Editing a minibinder against UPF0301 protein H0V84_12830

The target was UPF0301 protein H0V84_12830 from an Actinomycetes bacterium, possibly a single domain of it: MAETPSHGDADPGTLKGKLLVASPALHDPNFRRSIVLVTEHGLEGAMGLVLARAAPASVAEVAPALGPLVEPGALLYLGGPVQPEAVLVLAEFDRPEESAGLVLGDLGFVRGDADPVLAAGSIRRAQVFAGYAGWGAGQLESELAEPSWVVMAAEPDDVFARDVDTLWHAVLGRQGSRFALLASMPPDPSLN

The starting design was an 89-residue minibinder: RRRFIFVRVPVDDRVIFLPVWVDDDDDDDDATTTTVTLWILDDDGELRNYTFTITIRVRDDDDLDIDVTVRDDRGVRRVPASPPPTLRR

Here is the predicted structure of the unmutated complex.
Amino acid sequence: MAETPSHGDADPGTLKGKLLVASPALHDPNFRRSIVLVTEHGLEGAMGLVLARAAPASVAEVAPALGPLVEPGALLYLGGPVQPEAVLVLAEFDRPEESAGLVLGDLGFVRGDADPVLAAGSIRRAQVFAGYAGWGAGQLESELAEPSWVVMAAEPDDVFARDVDTLWHAVLGRQGSRFALLASMPPDPSLN
Amino acid sequence: RRRFIFVRVPVDDRVIFLPVWVDDDDDDDDATTTTVTLWILDDDGELRNYTFTITIRVRDDDDLDIDVTVRDDRGVRRVPASPPPTLRR
Repeated sequence: MAETPSHGDADPGTLKGKLLVASPALHDPNFRRSIVLVTEHGLEGAMGLVLARAAPASVAEVAPALGPLVEPGALLYLGGPVQPEAVLVLAEFDRPEESAGLVLGDLGFVRGDADPVLAAGSIRRAQVFAGYAGWGAGQLESELAEPSWVVMAAEPDDVFARDVDTLWHAVLGRQGSRFALLASMPPDPSLN
Repeated sequence: RRRFIFVRVPVDDRVIFLPVWVDDDDDDDDATTTTVTLWILDDDGELRNYTFTITIRVRDDDDLDIDVTVRDDRGVRRVPASPPPTLRR
């Protein structure tokens, strides 16, 4: 007869390295029309970075010590509402073992104790974020069940997108007809 | 099993939420110790580095003993820490 395996005993839907695309029903002003890269996901919580939300300030202006990691004129990005004064750097590493924690392929966090000048010699590109998104135990799973988010595959280039409108269309366009409903909905999710 | 949690740490006049992985191994006699380093942008526009050493021991299957020390430019000190209530993102 059919087995009844417990799906709750497996790694329960780790979404690390995936995108969360805000559903039109998501009205939280912090996440309206957002695309979030999940950077950690476990039973007790999750962490993510909102992509392509540029601050009106460059890394050189706000955090000049991190200038060596980025291109001249690179902007600071707003990663989410939790701990907005925390500065996090996501980079593509030549040697992935040097990352503080990989998220997707060779893409991972730069160690907070790294010398930015030395680290710059071993990364291909980086993005600097202020703040992050955080979910407590069971919270992300509940939000997925209330479809606040649509889960999508990430590409490394998504992290380095500068323009939320371009990122939104690229991500949804990659997914084909499964997400045509979201792309064809009235423009209210994008009123701002 | 591995657990991702946020640890709430009051430092100076602010509360910092540390993302931490915890190994939940009932047979492990050793506590899990990890180091998290953050850049924090202060009110003066200075980027400060904080290094947290977090030691977590799982007790009685549902309690966590959490020890945190923080290192900054003033030295190393122990700080009170707790798991937070469910975060609102």

The site on the target included strand residues within Glu40 to Met47, together with Val87, Val89 and Ala133 to Trp135. Loops supplied Asp28, Phe31, Pro81 to Gln83, Glu85, Ala86, Val110 to Ala114 and Tyr132, while helices supplied Val62, Leu66, Gln139 and Glu143. The starting design could not be placed on the target with confidence.

All structures and outcomes described here were computed, and none was measured in an experiment. Each design was made by editing the running best and was then compared with it.

Design 1. In the Thr37Ser variant, the binder's predicted hold on the target was much stronger. Position 37 lay in the binder's third strand, and the complex now took on a defined arrangement. Ser37 rested against target Gly112 and Asp113 and formed a hydrogen bond between its own backbone and that of Gly112. Serine keeps threonine's hydroxyl but lacks its methyl group, which may have allowed a closer approach to this loop, although there was no reliable earlier structure for comparison. The edit was carried forward.

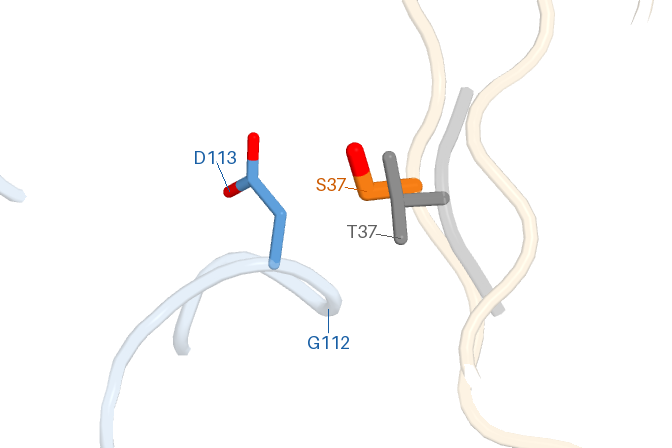
Thr37Ser beside target Gly112 and Asp113, with the old side chain in gray, the new one in orange and target residues in blue. Only one of the repeated predictions is pictured each time, with dashes for its possible hydrogen bonds; the description keeps to bonds found in a majority of the models.

Design 2. Versus the running best, the Ile40Ala variant was predicted to be the weaker binder. Ile40, also in the third strand, had lain against target Glu85 and Ala86, whereas alanine reached only Glu85. Binder Leu41 gained contact with target Val87, but this apparently did not make up for the nonpolar surface removed. Ile40 was retained.

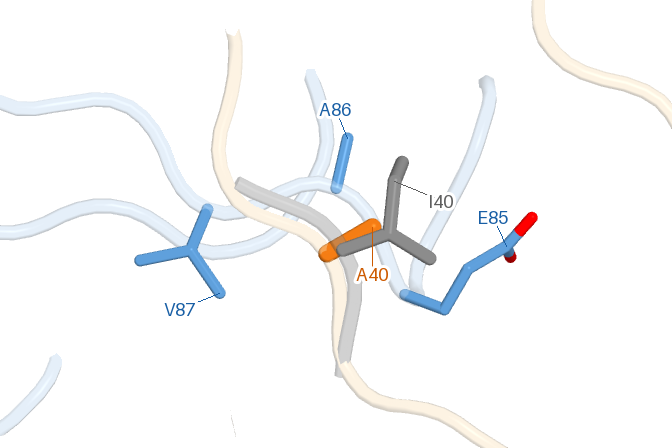
Ile40Ala with target Glu85, Ala86 and Val87.

Design 3. The computed affinity conferred by Phe17Asp exceeded that of the running best. Both residues at this second-strand position hydrogen-bonded through their backbone to target Gln83 and Tyr132, so the aromatic ring was not needed for those bonds. Elsewhere, binder Pro19 came against target Tyr132, and binder Trp39 lost contact with target Val110. A small polar residue may have suited the position better than a ring with no nonpolar partner on the target, but the contacts did not settle the reason. Asp17 joined the running best.

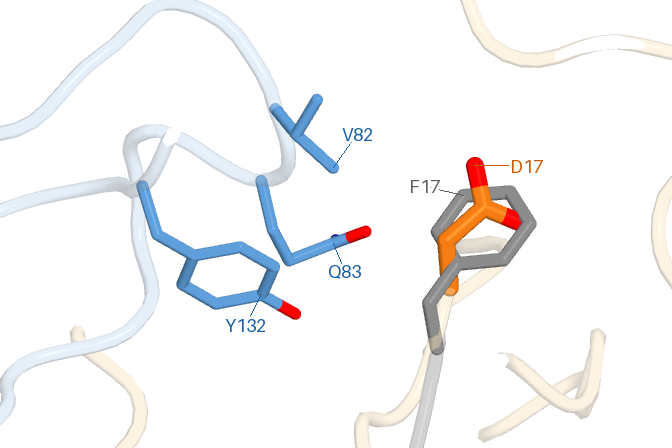
Phe17Asp with target Val82, Gln83 and Tyr132.

Design 4. Predicted binding affinity following Val15Ile + Leu38Met turned out higher. Position 15, in the second strand, kept its backbone hydrogen bond to target Gln83. In the third strand, Leu38 had nestled against target Ala86 and Leu88, while methionine only grazed Ala86 and Gly112.

The gains appeared at the binder's N-terminus, where Arg1 met target Leu43, Arg2 formed a backbone hydrogen bond with Leu43, and Arg3 lay against Glu44. Binder Ile5 drew back from target Glu44, and binder Pro19 left target Tyr132. Better seating of the first strand may have accounted for the improvement, but neither edit could be credited alone. Both were carried forward.

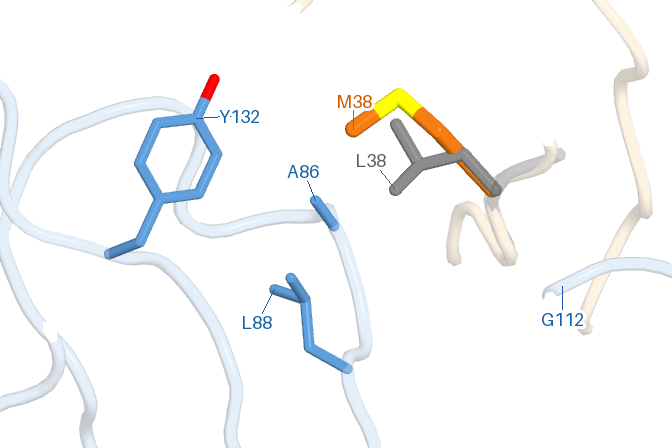
Leu38Met with target Ala86, Leu88, Gly112 and Tyr132.

Design 5. In the Ile5Val + Pro83Lys variant, the binder's modelled hold on the target was weaker. Ile5, in the first strand, had only brushed target Glu44, and valine made fuller contact with it. Binder Pro83, a loop residue without a consistent partner, became a lysine that formed a salt bridge with the same glutamate.

Against these gains, the backbone bond from binder Arg2 to target Leu43 disappeared, as did the contacts of binder Trp21 with target Gly42 and binder Ile40 with target Ala86. The new charge pair seemingly did not offset these losses, and neither edit was kept.

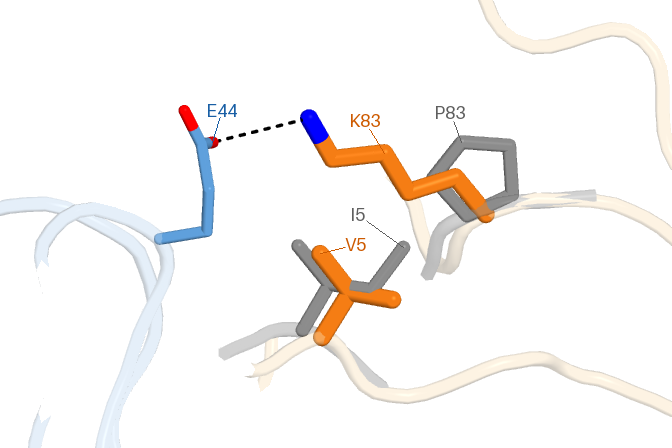
Ile5Val + Pro83Lys with target Glu44.

Design 6. Versus the running best, the Ile5Val + Leu87Ile variant was expected to be a far weaker binder. Val5 again lay against target Glu44. In the binder's C-terminal loop, Leu87 had rested on target Gly134, whereas isoleucine only skimmed Gly134 and Gln139. The first strand lost its backbone bonds from Arg2 to target Leu43 and from Phe4 to target Gly45. Loosened strand pairing was a plausible cause, though this design alone could not show which edit was responsible. Both were discarded.

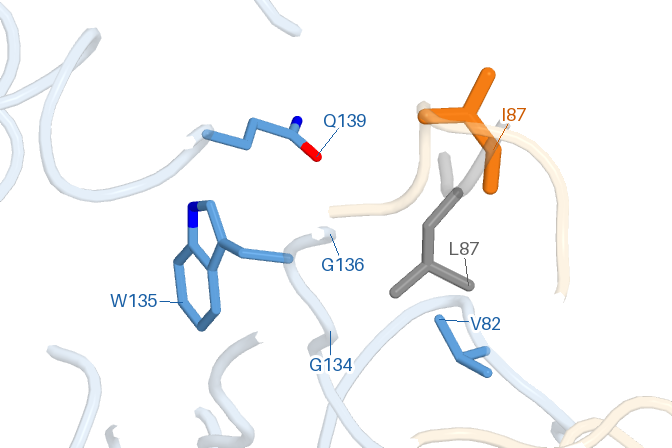
Leu87Ile with target Val82, Gly134, Trp135, Gly136 and Gln139.

Design 7. The predicted affinity conferred by Asn49Thr roughly equalled that of the running best. In the binder's fourth strand, threonine did what asparagine had done, hydrogen-bonding to the backbone of target Gly112 and lying against Asp113. A hydroxyl could apparently stand in for an amide here. Binder Trp39 gained contact with target Val87, while binder Arg1 lost target Leu43. With no clear advantage to the edit, Asn49 stayed.

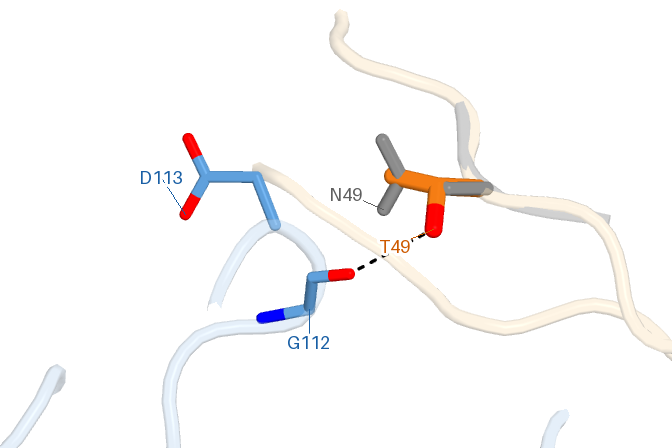
Asn49Thr beside target Gly112 and Asp113.

Design 8. Computed binding affinity following Phe4His + Ile5Leu turned out lower. Phe4, in the first strand, had covered target Glu40, Gly45, Ala46 and Met47. Histidine preserved the backbone bond to Gly45, but its remaining contacts narrowed to Glu40 and Ala46. Leu5, like isoleucine, scarcely reached target Glu44, and binder Arg1 and Arg2 both lost their links to target Leu43. A smaller, more polar ring may have been a poorer match for Met47, although the two edits were not separated. Neither was adopted.

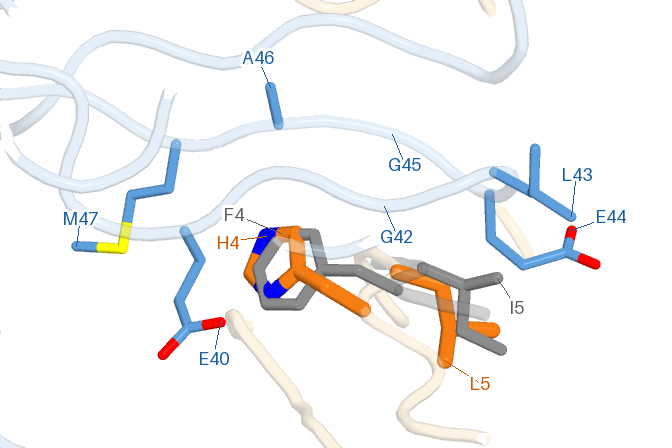
Phe4His + Ile5Leu along target Glu40 and Gly42 to Met47.

Design 9. In the Val36Ile variant, the binder's predicted hold on the target was much weaker. Neither side chain at this third-strand position made a lasting contact with the target, yet the backbone bond from binder Arg2 to target Leu43 was lost. The contacts did not explain so large a decline, though the extra carbon might have disturbed the binder's own fold. Val36 was retained.

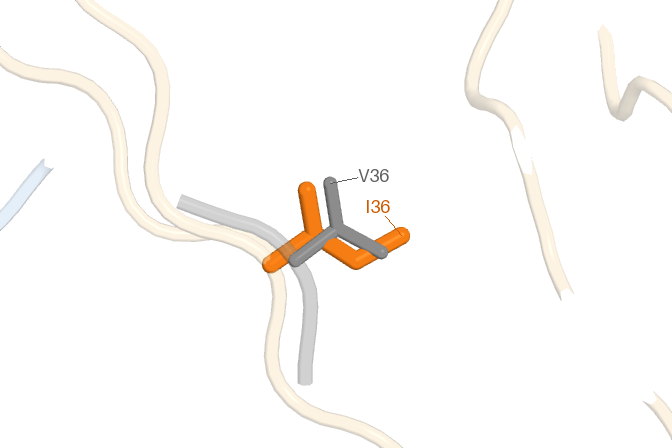
Val36Ile, with no target residue near enough to be drawn.

Design 10. Versus the running best, the Pro83Lys + Arg88Asn variant was modelled as the weaker binder. Both edits lay in the binder's C-terminal loop. Lys83 found no stable partner this time, and Asn88 was only marginally in contact with target Pro81 and Val82, much as arginine had been with Pro81. The first strand again lost its backbone bonds to target Leu43 and Gly45, suggesting an indirect effect on how the binder sat. The running best was unchanged.

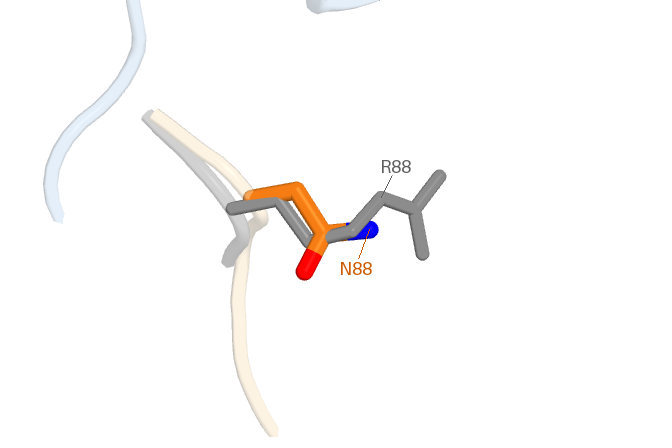
Arg88Asn, with no target residue close enough to appear.

Design 11. The expected affinity conferred by Ile5Val trailed that of the running best by a wide margin. Valine again made fuller contact with target Glu44, but binder Arg1 left target Leu43 and the backbone bonds to target Leu43 and Gly45 were lost. Isoleucine's extra carbon may have helped position the first strand, despite contributing little direct contact. This edit alone was enough for a decline like that of design 6, although the milder loss in design 5 suggested that effects did not simply add. Ile5 stayed.

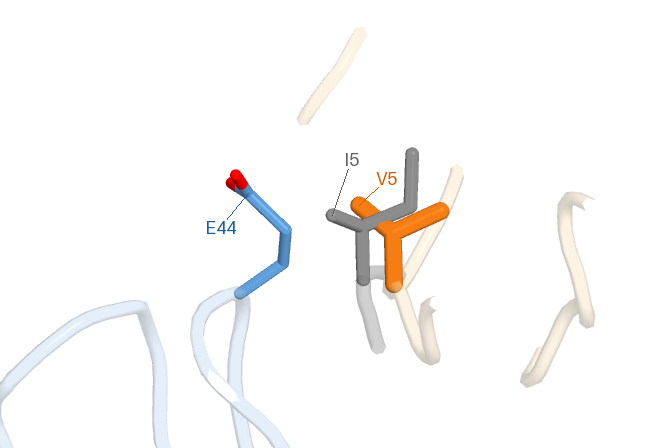
Ile5Val next to target Glu44.

Design 12. Predicted binding affinity following Trp21Gly + Ile40Lys turned out far lower, and the binder could no longer be placed reliably. Trp21, in the second strand, had hydrogen-bonded to target Glu40 and spread across Glu40, His41 and Gly42. Binder Ile40 had covered target Glu85 and Ala86. Glycine removed the indole ring and made the backbone more flexible, while lysine put a charge where a branched nonpolar group had been. Either change could have mattered, and neither was kept.

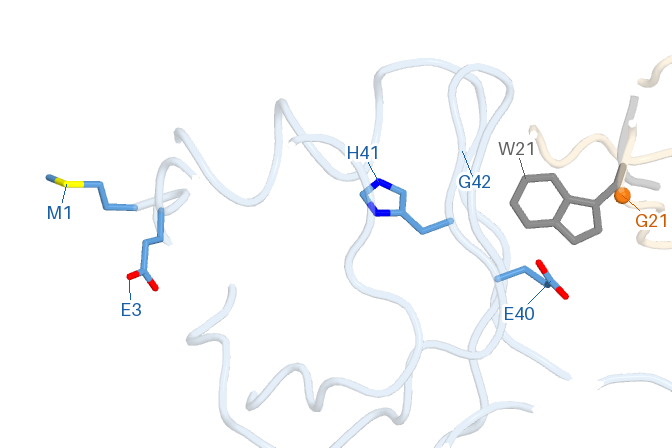
Trp21Gly with target Met1, Glu3, Glu40, His41 and Gly42.

Design 13. In the Pro83Lys variant, the binder's computed hold on the target was weaker. Where proline had lacked a regular partner, lysine formed the salt bridge with target Glu44 seen in design 5. However, the backbone bonds to target Leu43 and Gly45 were lost, along with the contact between binder Trp21 and target His41. Every design containing Lys83 had fared worse, with or without the salt bridge, so proline's rigidity may have been worth more than the charge. Pro83 was retained.

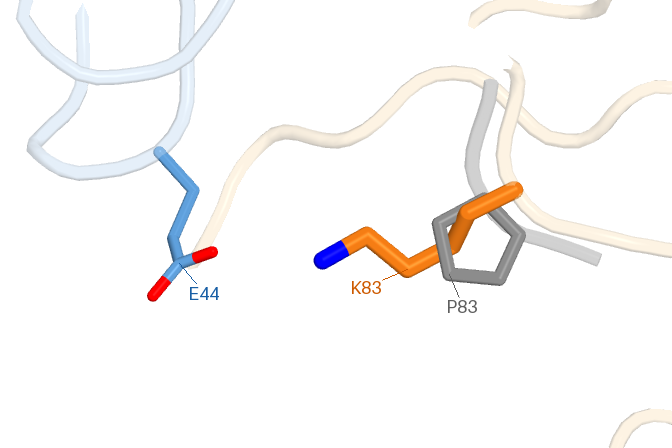
Pro83Lys with target Glu44.

Design 14. Versus the running best, the Phe6Leu variant was predicted to be a much weaker binder. Phe6, in the first strand, had spanned target Ala46, Met47, Tyr132 and Gly134, whereas leucine kept only a glancing contact with Tyr132. The strand's backbone bonds to target Leu43 and Gly45 also disappeared. Nonpolar character alone was apparently insufficient, and the patch seemed to need the reach and flat face of the ring. The edit was discarded.

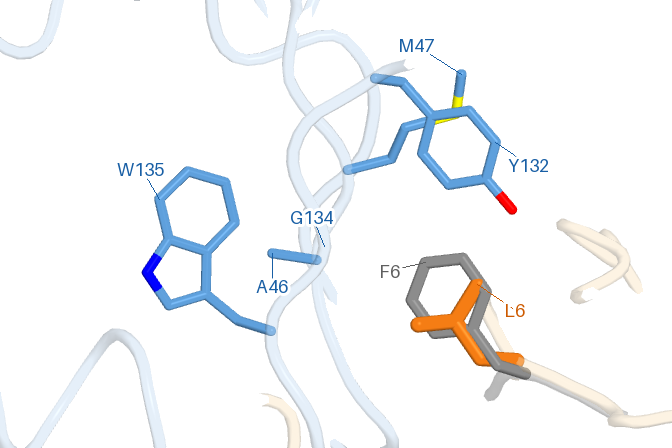
Phe6Leu with target Ala46, Met47, Tyr132, Gly134 and Trp135.

Design 15. The modelled affinity conferred by Leu87Ile was about equal to that of the running best. Isoleucine kept leucine's contact with target Gly134 and added Val82 and Trp135, while binder Leu41 lost contact with target Val87. This loop position seemed to accept either isomer, which pointed to Ile5Val as the likelier cause of the decline in design 6. Leu87 stayed.

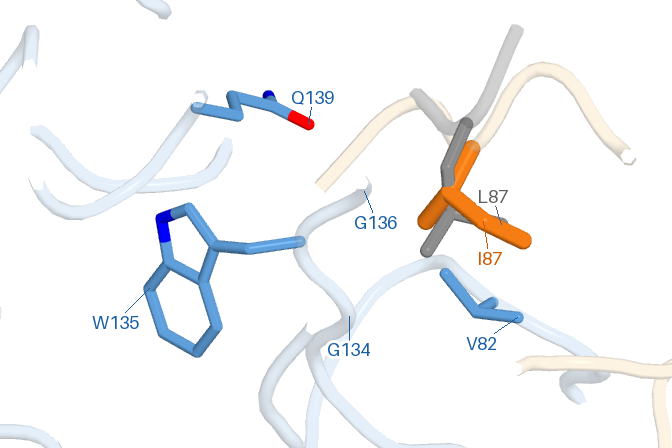
Leu87Ile with target Val82, Gly134, Trp135, Gly136 and Gln139.

The overall best was design 4, which carried Val15Ile + Phe17Asp + Thr37Ser + Leu38Met. It had a confidently modelled interface and was predicted to bind far better than the start: RRRFIFVRVPVDDRIIDLPVWVDDDDDDDDATTTTVSMWILDDDGELRNYTFTITIRVRDDDDLDIDVTVRDDRGVRRVPASPPPTLRR

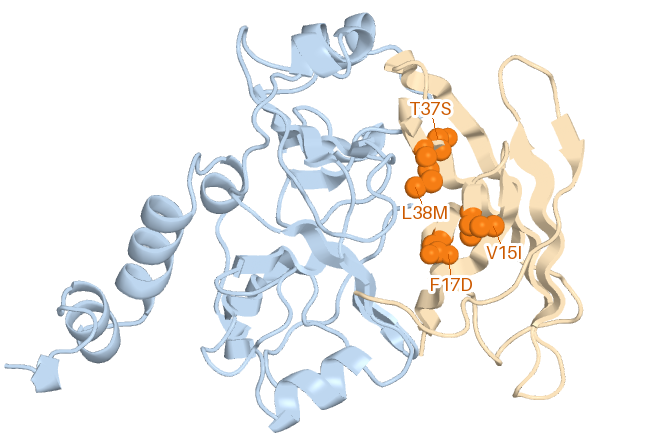
The whole final complex, with the target in pale blue, the binder in pale orange and the side chains that differ from the start as orange spheres.

For this target, the predictions favored a binder whose first strand paired with target Leu43 and Gly45 through the backbones of Arg2 and Phe4. They favored a large aromatic ring at binder position 6, over target Ala46, Met47, Tyr132 and Gly134, with isoleucine before it at position 5. Phe4 and Trp21 covered the neighboring surface around target Glu40, although neither was edited alone.

Along the other strands, the predictions favored aspartate over phenylalanine at binder position 17, serine over threonine at 37, and isoleucine over alanine at 40. Ile15 and Met38 were supported only as a pair. Either asparagine or threonine served at position 49 beside target Gly112, as did leucine or isoleucine at 87 beside target Gly134.

Other contacts in the final model were never tested by editing. Binder Trp39, Leu41 and Leu47 covered a nonpolar patch that included target Val62, Leu66, Val87 and Val89. Salt bridges joined binder Arg3 to target Glu44, Arg14 to target Glu85, and Arg89 to target Asp28 and Glu143.

The predictions argued against shrinking binder Ile5, Phe6 or Ile40, enlarging Val36, or exchanging Pro83 for lysine. They favored keeping the first strand's backbone pairing intact, since a new contact or salt bridge never produced a better design when that pairing was lost.